# Designing a minibinder against a Runella DNA-binding response regulator

Target, a DNA-binding response regulator from Runella: MIRVLLVDDHQMILESLKLLFRRIPEVKIVATIDNSKNVLTFLANDPVDLVVLDFNMPHLSGVDLTLQIRQHHPTIRILMLTMVEEAIHIREAIKAGVHGYILKKADKEELERAVQQVMGGKRYFSPAIVDELSAHPGEDLNNAQPATIQNLTEREIEVLKLIALEFSSPEIAEKLYISLSTVETHRRNLFHKLNVKSAIGLTKYALRHGLVE

Starting minibinder: NEDTWEVFKIFRIMLEAISQVKDKERKIKLIKQVMRFLEKLKEENKDDEEIREILQEFLEILEKAEKKLQ

Modelled complex:
Amino acid sequence: MIRVLLVDDHQMILESLKLLFRRIPEVKIVATIDNSKNVLTFLANDPVDLVVLDFNMPHLSGVDLTLQIRQHHPTIRILMLTMVEEAIHIREAIKAGVHGYILKKADKEELERAVQQVMGGKRYFSPAIVDELSAHPGEDLNNAQPATIQNLTEREIEVLKLIALEFSSPEIAEKLYISLSTVETHRRNLFHKLNVKSAIGLTKYALRHGLVE
Amino acid sequence: NEDTWEVFKIFRIMLEAISQVKDKERKIKLIKQVMRFLEKLKEENKDDEEIREILQEFLEILEKAEKKLQ
């Protein structure tokens, strides 16, 4: 019996997912959570095998939540179930460490396969996701600077703005309601994606592109 | 069966549309429109007990959401 936690900021979607997962063999929905900030507290007190989460959630996104779960609960498997289909966002989720990424329009057989493969120690990505990644293999490469800002996630842009305003990593963590380690992950990704080596380089980038005044 | 999964797909698309509406009165209006559609679909599939049960569960989700908004 696979113990599943469902996370999505819309209560109606959570209720529909419960109906859907009830039709999947060997799955038990142990809870639904509509505020992603409450997930880590729940995981600390309740056994969970699989977290199914959405990409776009207010305050703590699916990517940020994935990073936190991976840090504090490395044995828990993570399946992203979402409407987000863009290659840059899919790659962000993969880098954060999701074990699967499927679209909300997936049928029963695909969802069941994803759960079984992820719980069996494999990774699962919908064929449409694989096709999207194959069609845009170089979009994340910083070979053409005009596309670099578009390769940043919204959270990365928020972190970049705060770095440019000289907030420390602990201050950024407090302001964005995320862990210090999550902030450091975003900082590392910014250095890599923008091909800069220092906070000064990040500040210069933000000023040049009008992200801060 | 495959028909039940098509009903789930349609409902999930409708839920995403509802969730995107920020105006409370417009959201209630859209919920009511979707509920009318599901009632009609339930009548059109009256001979399929599984589909009728699923559609009834969807209607209950929407009724609960409408009540909470009011």

All structures and binding outcomes here came from computation, and none was measured experimentally.

## E57->V

Replacing binder E57 with valine was predicted to weaken binding. In helix 3, the glutamate had rested against target L19 and formed a salt bridge with target R22. Valine is shorter and uncharged, so losing that bridge was a plausible cause, although the variant could not be placed reliably. The starting design remained the parent sequence.

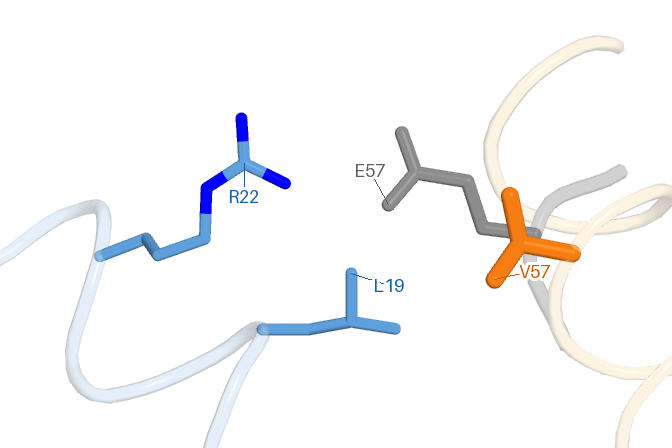
E57->V beside target L19 and R22, with the old side chain in gray, the new one in orange and target residues in blue. The close-ups each come from a single predicted structure, whose polar contacts are dashed; the text counts only contacts that most of the models share.

## E57->T

Predicted affinity also decreased with E57->T, and the binding geometry was again uncertain. Threonine offers a hydroxyl but lacks glutamate's reach and charge. Both results suggested that target R22 needed more than a small neutral partner, and E57 stayed.

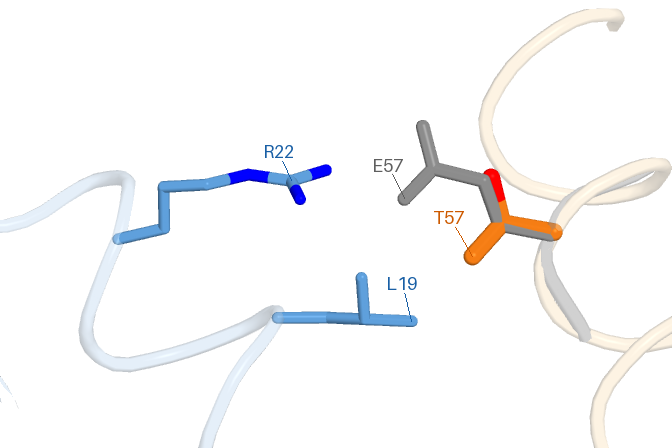
E57->T overlaid on the parent's pose, near target L19 and R22.

## R12->L

R12->L, in helix 1, was predicted to stabilize the complex. The arginine had hydrogen-bonded to the backbone of target K104, whereas leucine lay against target L17. Binder W5 also gained contact with target L111 and binder K9 with target K105, though binder E2 came near the like-charged target E109. A hydrophobic side chain probably suited this greasy spot better than a charge did. This variant became the parent sequence.

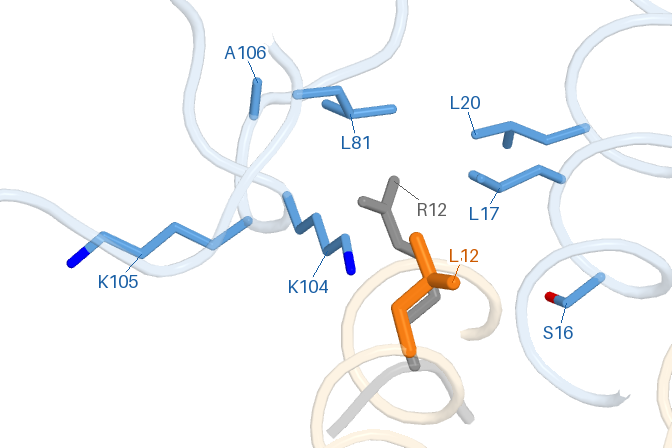
R12->L among target S16, L17, L20 and K104.

## L12->K, E16->H and K64->M

Together, L12->K, E16->H and K64->M were predicted to weaken binding sharply, and no dependable complex emerged. Lysine put a charge where binder L12 had met target L17. The other replacements removed the acid of binder E16, which paired with target K104, and the base of binder K64, which paired with target E15. Any of these could have mattered, and none was kept.

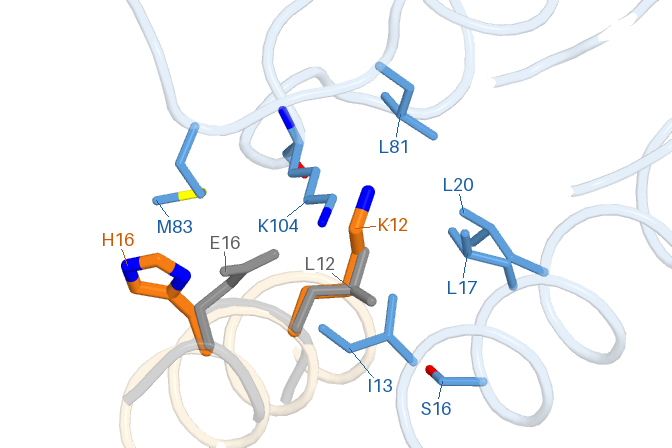
L12->K and E16->H overlaid on the parent's pose, near target I13, L17, M83 and K104.

## F8->V

F8->V brought a large decrease in predicted affinity. The binder's phenylalanine had covered target L19, L20 and R23. In this parent sequence, the smaller valine may have left too much of that surface uncovered, but its placement was too uncertain to tell. F8 was retained.

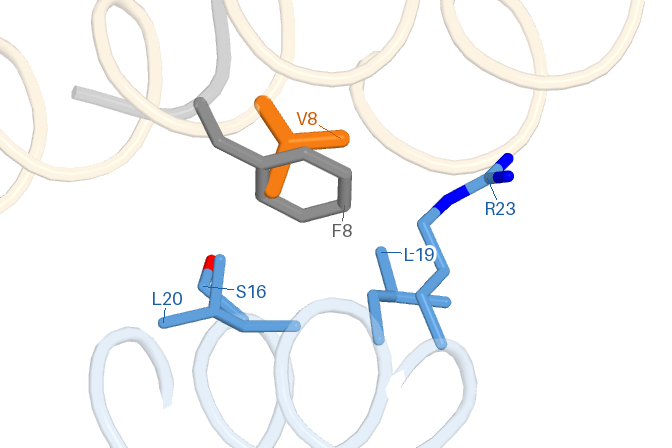
F8->V facing target S16, L19, L20 and R23.

## K9->R

With K9->R, predicted affinity was essentially unchanged. Arginine preserved the lysine's contact with target K105 and added a hydrogen bond to that residue's backbone. The extra bond brought no clear benefit, so the parent sequence kept K9.

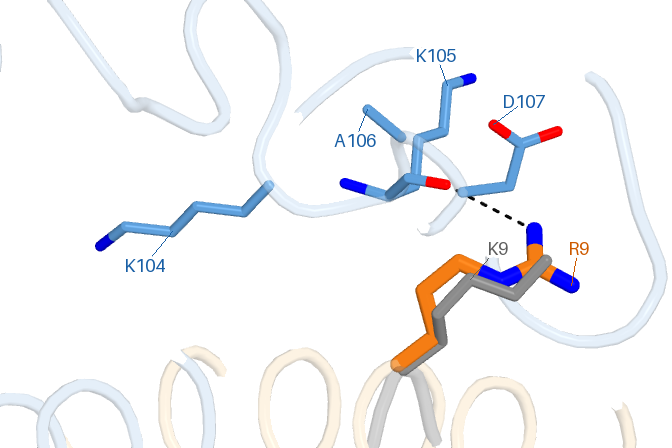
K9->R beside target K104 through D107, with the parent overlaid on the new pose.

## L15->V

L15->V made little difference to predicted binding. Valine touched target M12 and I13 just as leucine had, and binder E2 no longer sat close to target E109. The site apparently tolerated a smaller hydrophobic residue, but the replacement was not adopted.

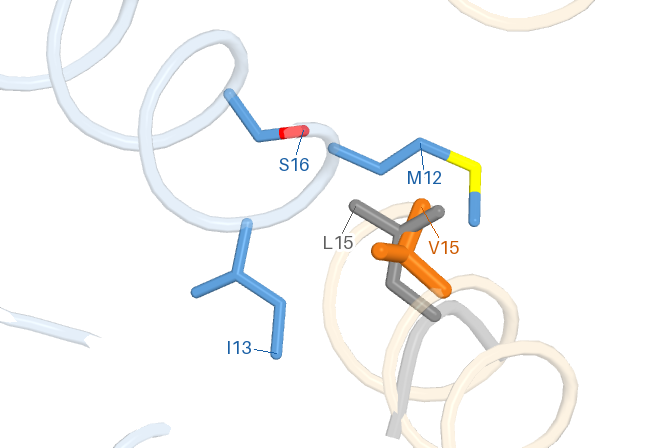
L15->V next to target M12, I13 and S16.

## S19->D

S19->D was predicted to destabilize the complex severely, and the model found no convincing arrangement. Binder S19 had sat against target H10, close to the hydrophobic target I13. Stripping water from a carboxylate there would probably be costly. The variant was dropped.

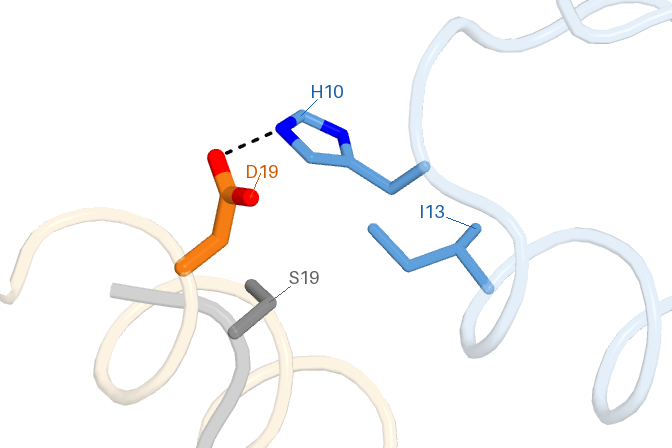
S19->D near target H10 and I13.

## F8->V, S19->L and K68->R

Predicted affinity decreased when F8->V, S19->L and K68->R were combined. Binder V8 held only target L20, losing L19 and R23, although binder T4 picked up R23. Binder L19 reached beyond target H10 to M12 and I13, while binder R68 merely grazed target Q11. The salt bridge from binder K64 to target E15 disappeared.

The loss was milder than with F8->V alone, perhaps because of the added hydrophobic contact at binder position 19. The parent sequence did not change.

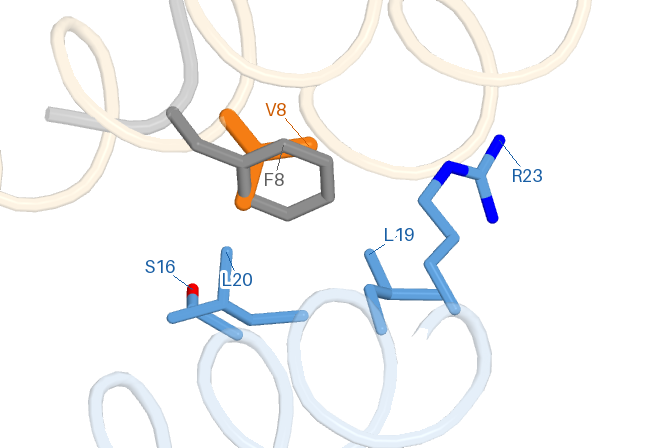
F8->V in the three-replacement variant, facing target S16, L19, L20 and R23.

## S19->V

S19->V was predicted to strengthen binding. Valine, like serine, contacted target H10, so the contacts alone did not explain the gain. A compact nonpolar group may have fitted the surroundings of target H10, M12 and I13 better, which would also agree with the aspartate result. V19 was carried forward.

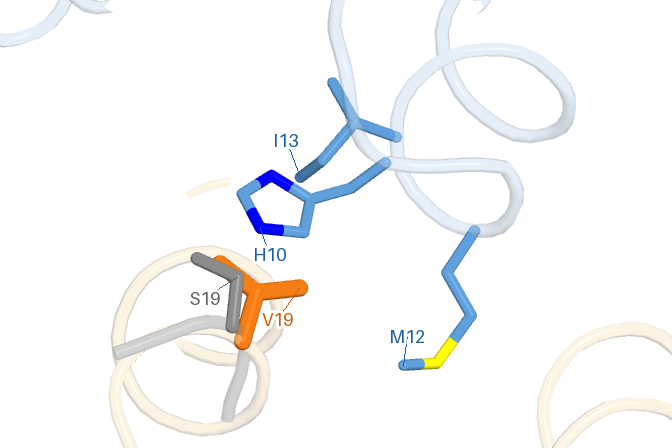
S19->V beside target H10, M12 and I13.

## F8->M, F11->Q and E16->Y

The combination of F8->M, F11->Q and E16->Y was predicted to destabilize the complex. Binder M8 kept target L20 and R23 but lost L19, and binder Q11 gave up the phenylalanine's contact with target S16. Binder Y16 still touched target I13 and M83 and removed a like-charge encounter with target D8, but it sacrificed the salt bridge to target K104. These losses may have outweighed that relief, and the set was discarded.

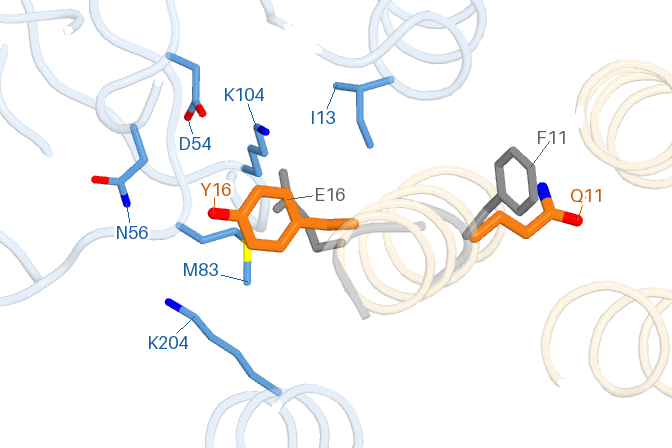
E16->Y and F11->Q with target I13, D54, M83 and K104, and the parent overlaid on the new pose.

## N1->D, L12->E and L15->I

Predicted affinity fell steeply with N1->D, L12->E and L15->I, leaving no trustworthy pose. Binder N1 had only brushed target K108, and isoleucine preserved hydrophobic character opposite target M12 and I13. The likeliest culprit was the glutamate, a charge where binder L12 had contacted target L17 and the parent sequence was hydrophobic. It was not tested separately, and all three replacements were set aside.

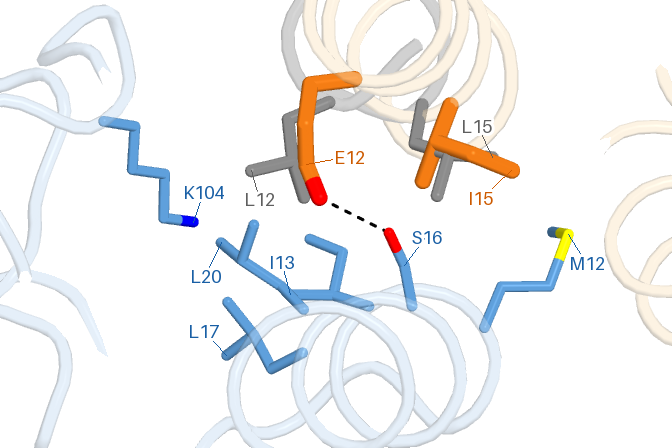
L15->I and L12->E near target M12, I13, L17 and K104.

## W5->K, F8->V and L15->V

W5->K, F8->V and L15->V together were predicted to weaken binding. Binder W5 had lain across target L20, K108 and L111, but lysine only skimmed target D107 and E109. Binder V8 scarcely reached target L20, while binder V15 kept target M12 and I13. New contacts elsewhere included a salt bridge from binder E57 to target R23. Removing both aromatic rings from the same patch probably cost more than these returned, and the parent sequence stood.

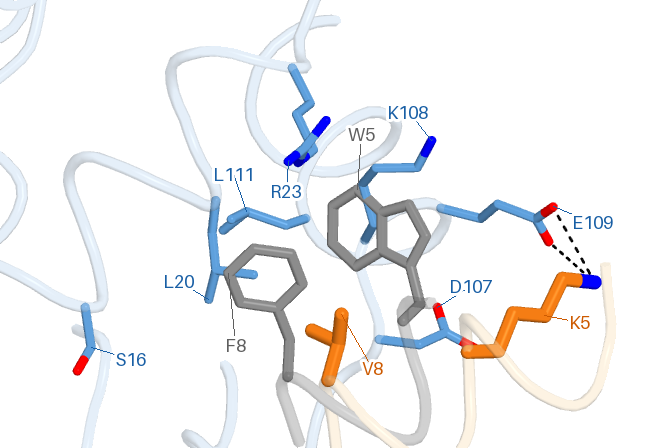
W5->K and F8->V near target L20, R23, K108 and L111.

## T4->Q, E16->M and I61->Y

A variant carrying T4->Q, E16->M and I61->Y was predicted to destabilize the complex greatly, with its position on the target unresolved. Binder T4 had made only a glancing contact with target R23. Methionine could not replace the salt bridge from binder E16 to target K104, and tyrosine may have crowded the space binder I61 occupied against target M12 and E15. The effects could not be separated, and nothing was carried forward.

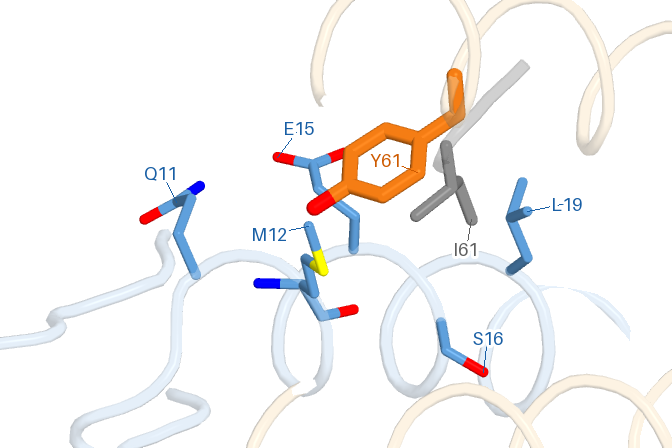
I61->Y beside target Q11, M12, E15 and L19.

## W5->Y

W5->Y left predicted binding about where it was. Tyrosine kept target L20 and K108, lost L111, and added contacts and backbone hydrogen bonds with target A106 and D107. Trading ring surface for polar interactions seemed to be an even exchange, so W5 remained for this round.

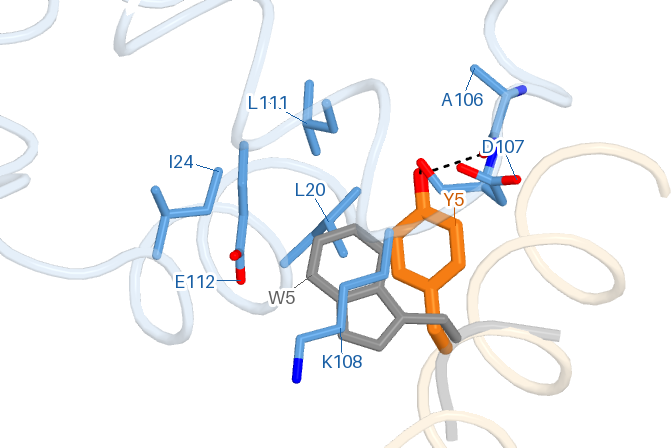
W5->Y among target L20, A106, D107, K108 and L111.

## W5->Y, K9->R and F58->A

Predicted affinity increased with W5->Y, K9->R and F58->A. Binder Y5 contacted target L20, D107, K108 and L111, and binder R9 hydrogen-bonded to the backbone of target K105. Alanine gave up the contact binder F58 had made with target L19. Elsewhere, binder I13 gained target M83 and binder V19 gained target I13, while binder F8 lost target L20.

The first two replacements had each been neutral alone. Removing the bulky F58 may have let the helices settle differently, but that replacement was never isolated. All three entered the parent sequence.

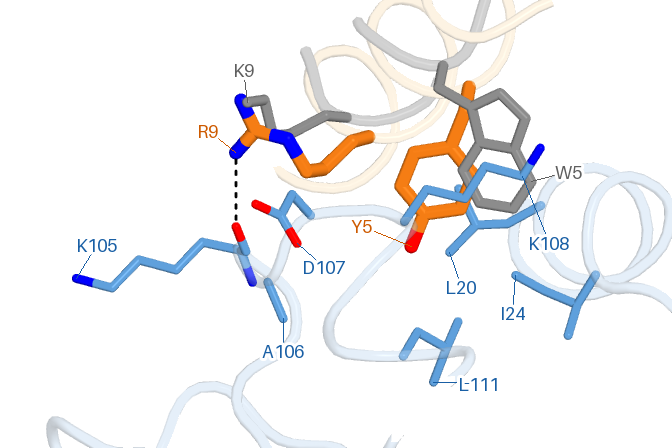
W5->Y and K9->R near target L20, K105, D107, K108 and L111, with the parent overlaid on the new pose.

## E2->N, F8->V and K64->R

E2->N, F8->V and K64->R were jointly predicted to strengthen binding. Binder N2 hydrogen-bonded to target E109, where the glutamate had made no lasting contact. Binder V8 touched target L19 and L20, whereas F8 had touched target L19 and R23. Binder R64 maintained the salt bridge to target E15.

Every earlier variant containing V8 had lost predicted affinity, so its fit probably depended on its neighbors, which now included binder Y5 and A58. No single replacement could be credited, and the whole set became part of the parent sequence.

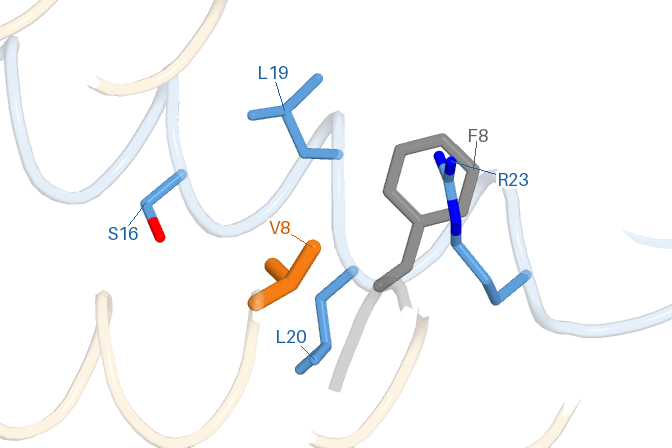
F8->V opposite target S16, L19, L20 and R23.

## F11->T, L12->Y and K22->I

F11->T, L12->Y and K22->I were predicted to weaken binding drastically, and no reliable binding mode was found. Threonine removed the ring that had rested on target S16. Tyrosine may have been too large and polar for the space binder L12 filled among target I13, L17 and K104. Binder K22, in a loop, had no persistent target contact to lose. The variant was rejected.

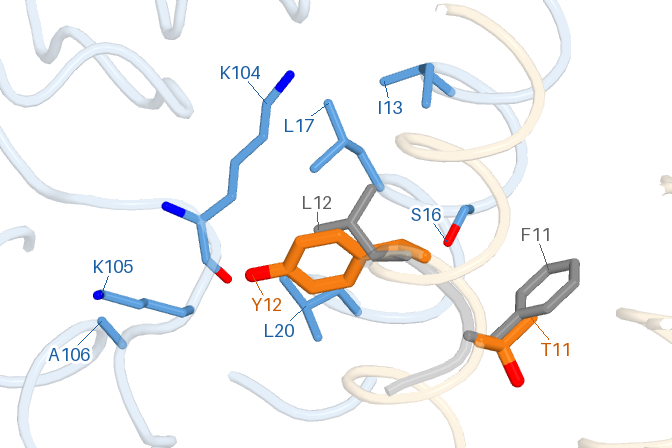
L12->Y and F11->T overlaid on the parent's pose, near target I13, S16, L17 and K104.

## The resulting design and what the target favors

The best design combined E2->N, W5->Y, F8->V, K9->R, R12->L, S19->V, F58->A and K64->R. Its interface was modelled with confidence, and its predicted affinity was far above that of the starting design.

Final sequence: NNDTYEVVRIFLIMLEAIVQVKDKERKIKLIKQVMRFLEKLKEENKDDEEIREILQEALEILERAEKKLQ

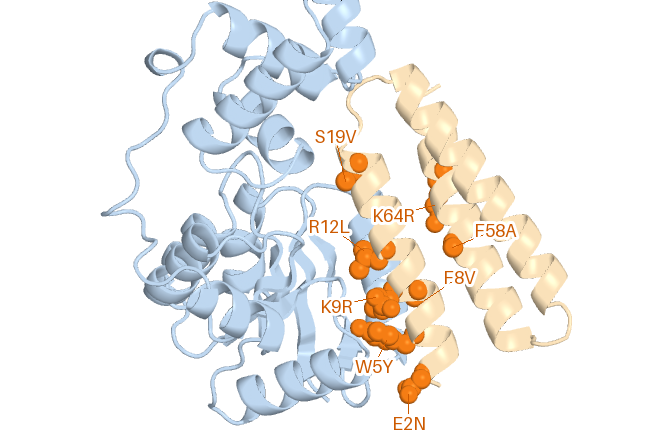
The final complex, with the target in pale blue, the binder in pale orange and side chains that differ from the start as orange spheres.

The predictions favored a hydrophobic face on binder helix 1, covering target M12, I13, L17, L19 and L20. The clearest gains came from leucine at binder position 12, against target L17, and valine at position 19, against target H10. Binder position 15 accepted leucine or valine, and position 5 accepted either tryptophan or tyrosine near target L20 and K108. Position 8 depended on context, with valine favored only as part of a later combination. Binder F11, I18, I61 and A65 completed the nonpolar surface.

Around that face, the favored designs paired binder E57 with target R22, binder E16 with target K104, and a basic residue at binder position 64 with target E15. Only E57 was probed on its own. Binder N2 and R9 added hydrogen bonds at the edge, though extra hydrogen bonds alone did not raise predicted affinity.

The predictions argued against a charge at binder position 12, aspartate at position 19, and short neutral residues at position 57. With less certainty, because these were changed in groups, they also disfavored lysine at position 5, tyrosine at positions 12 or 61, and the loss of F11 or E16.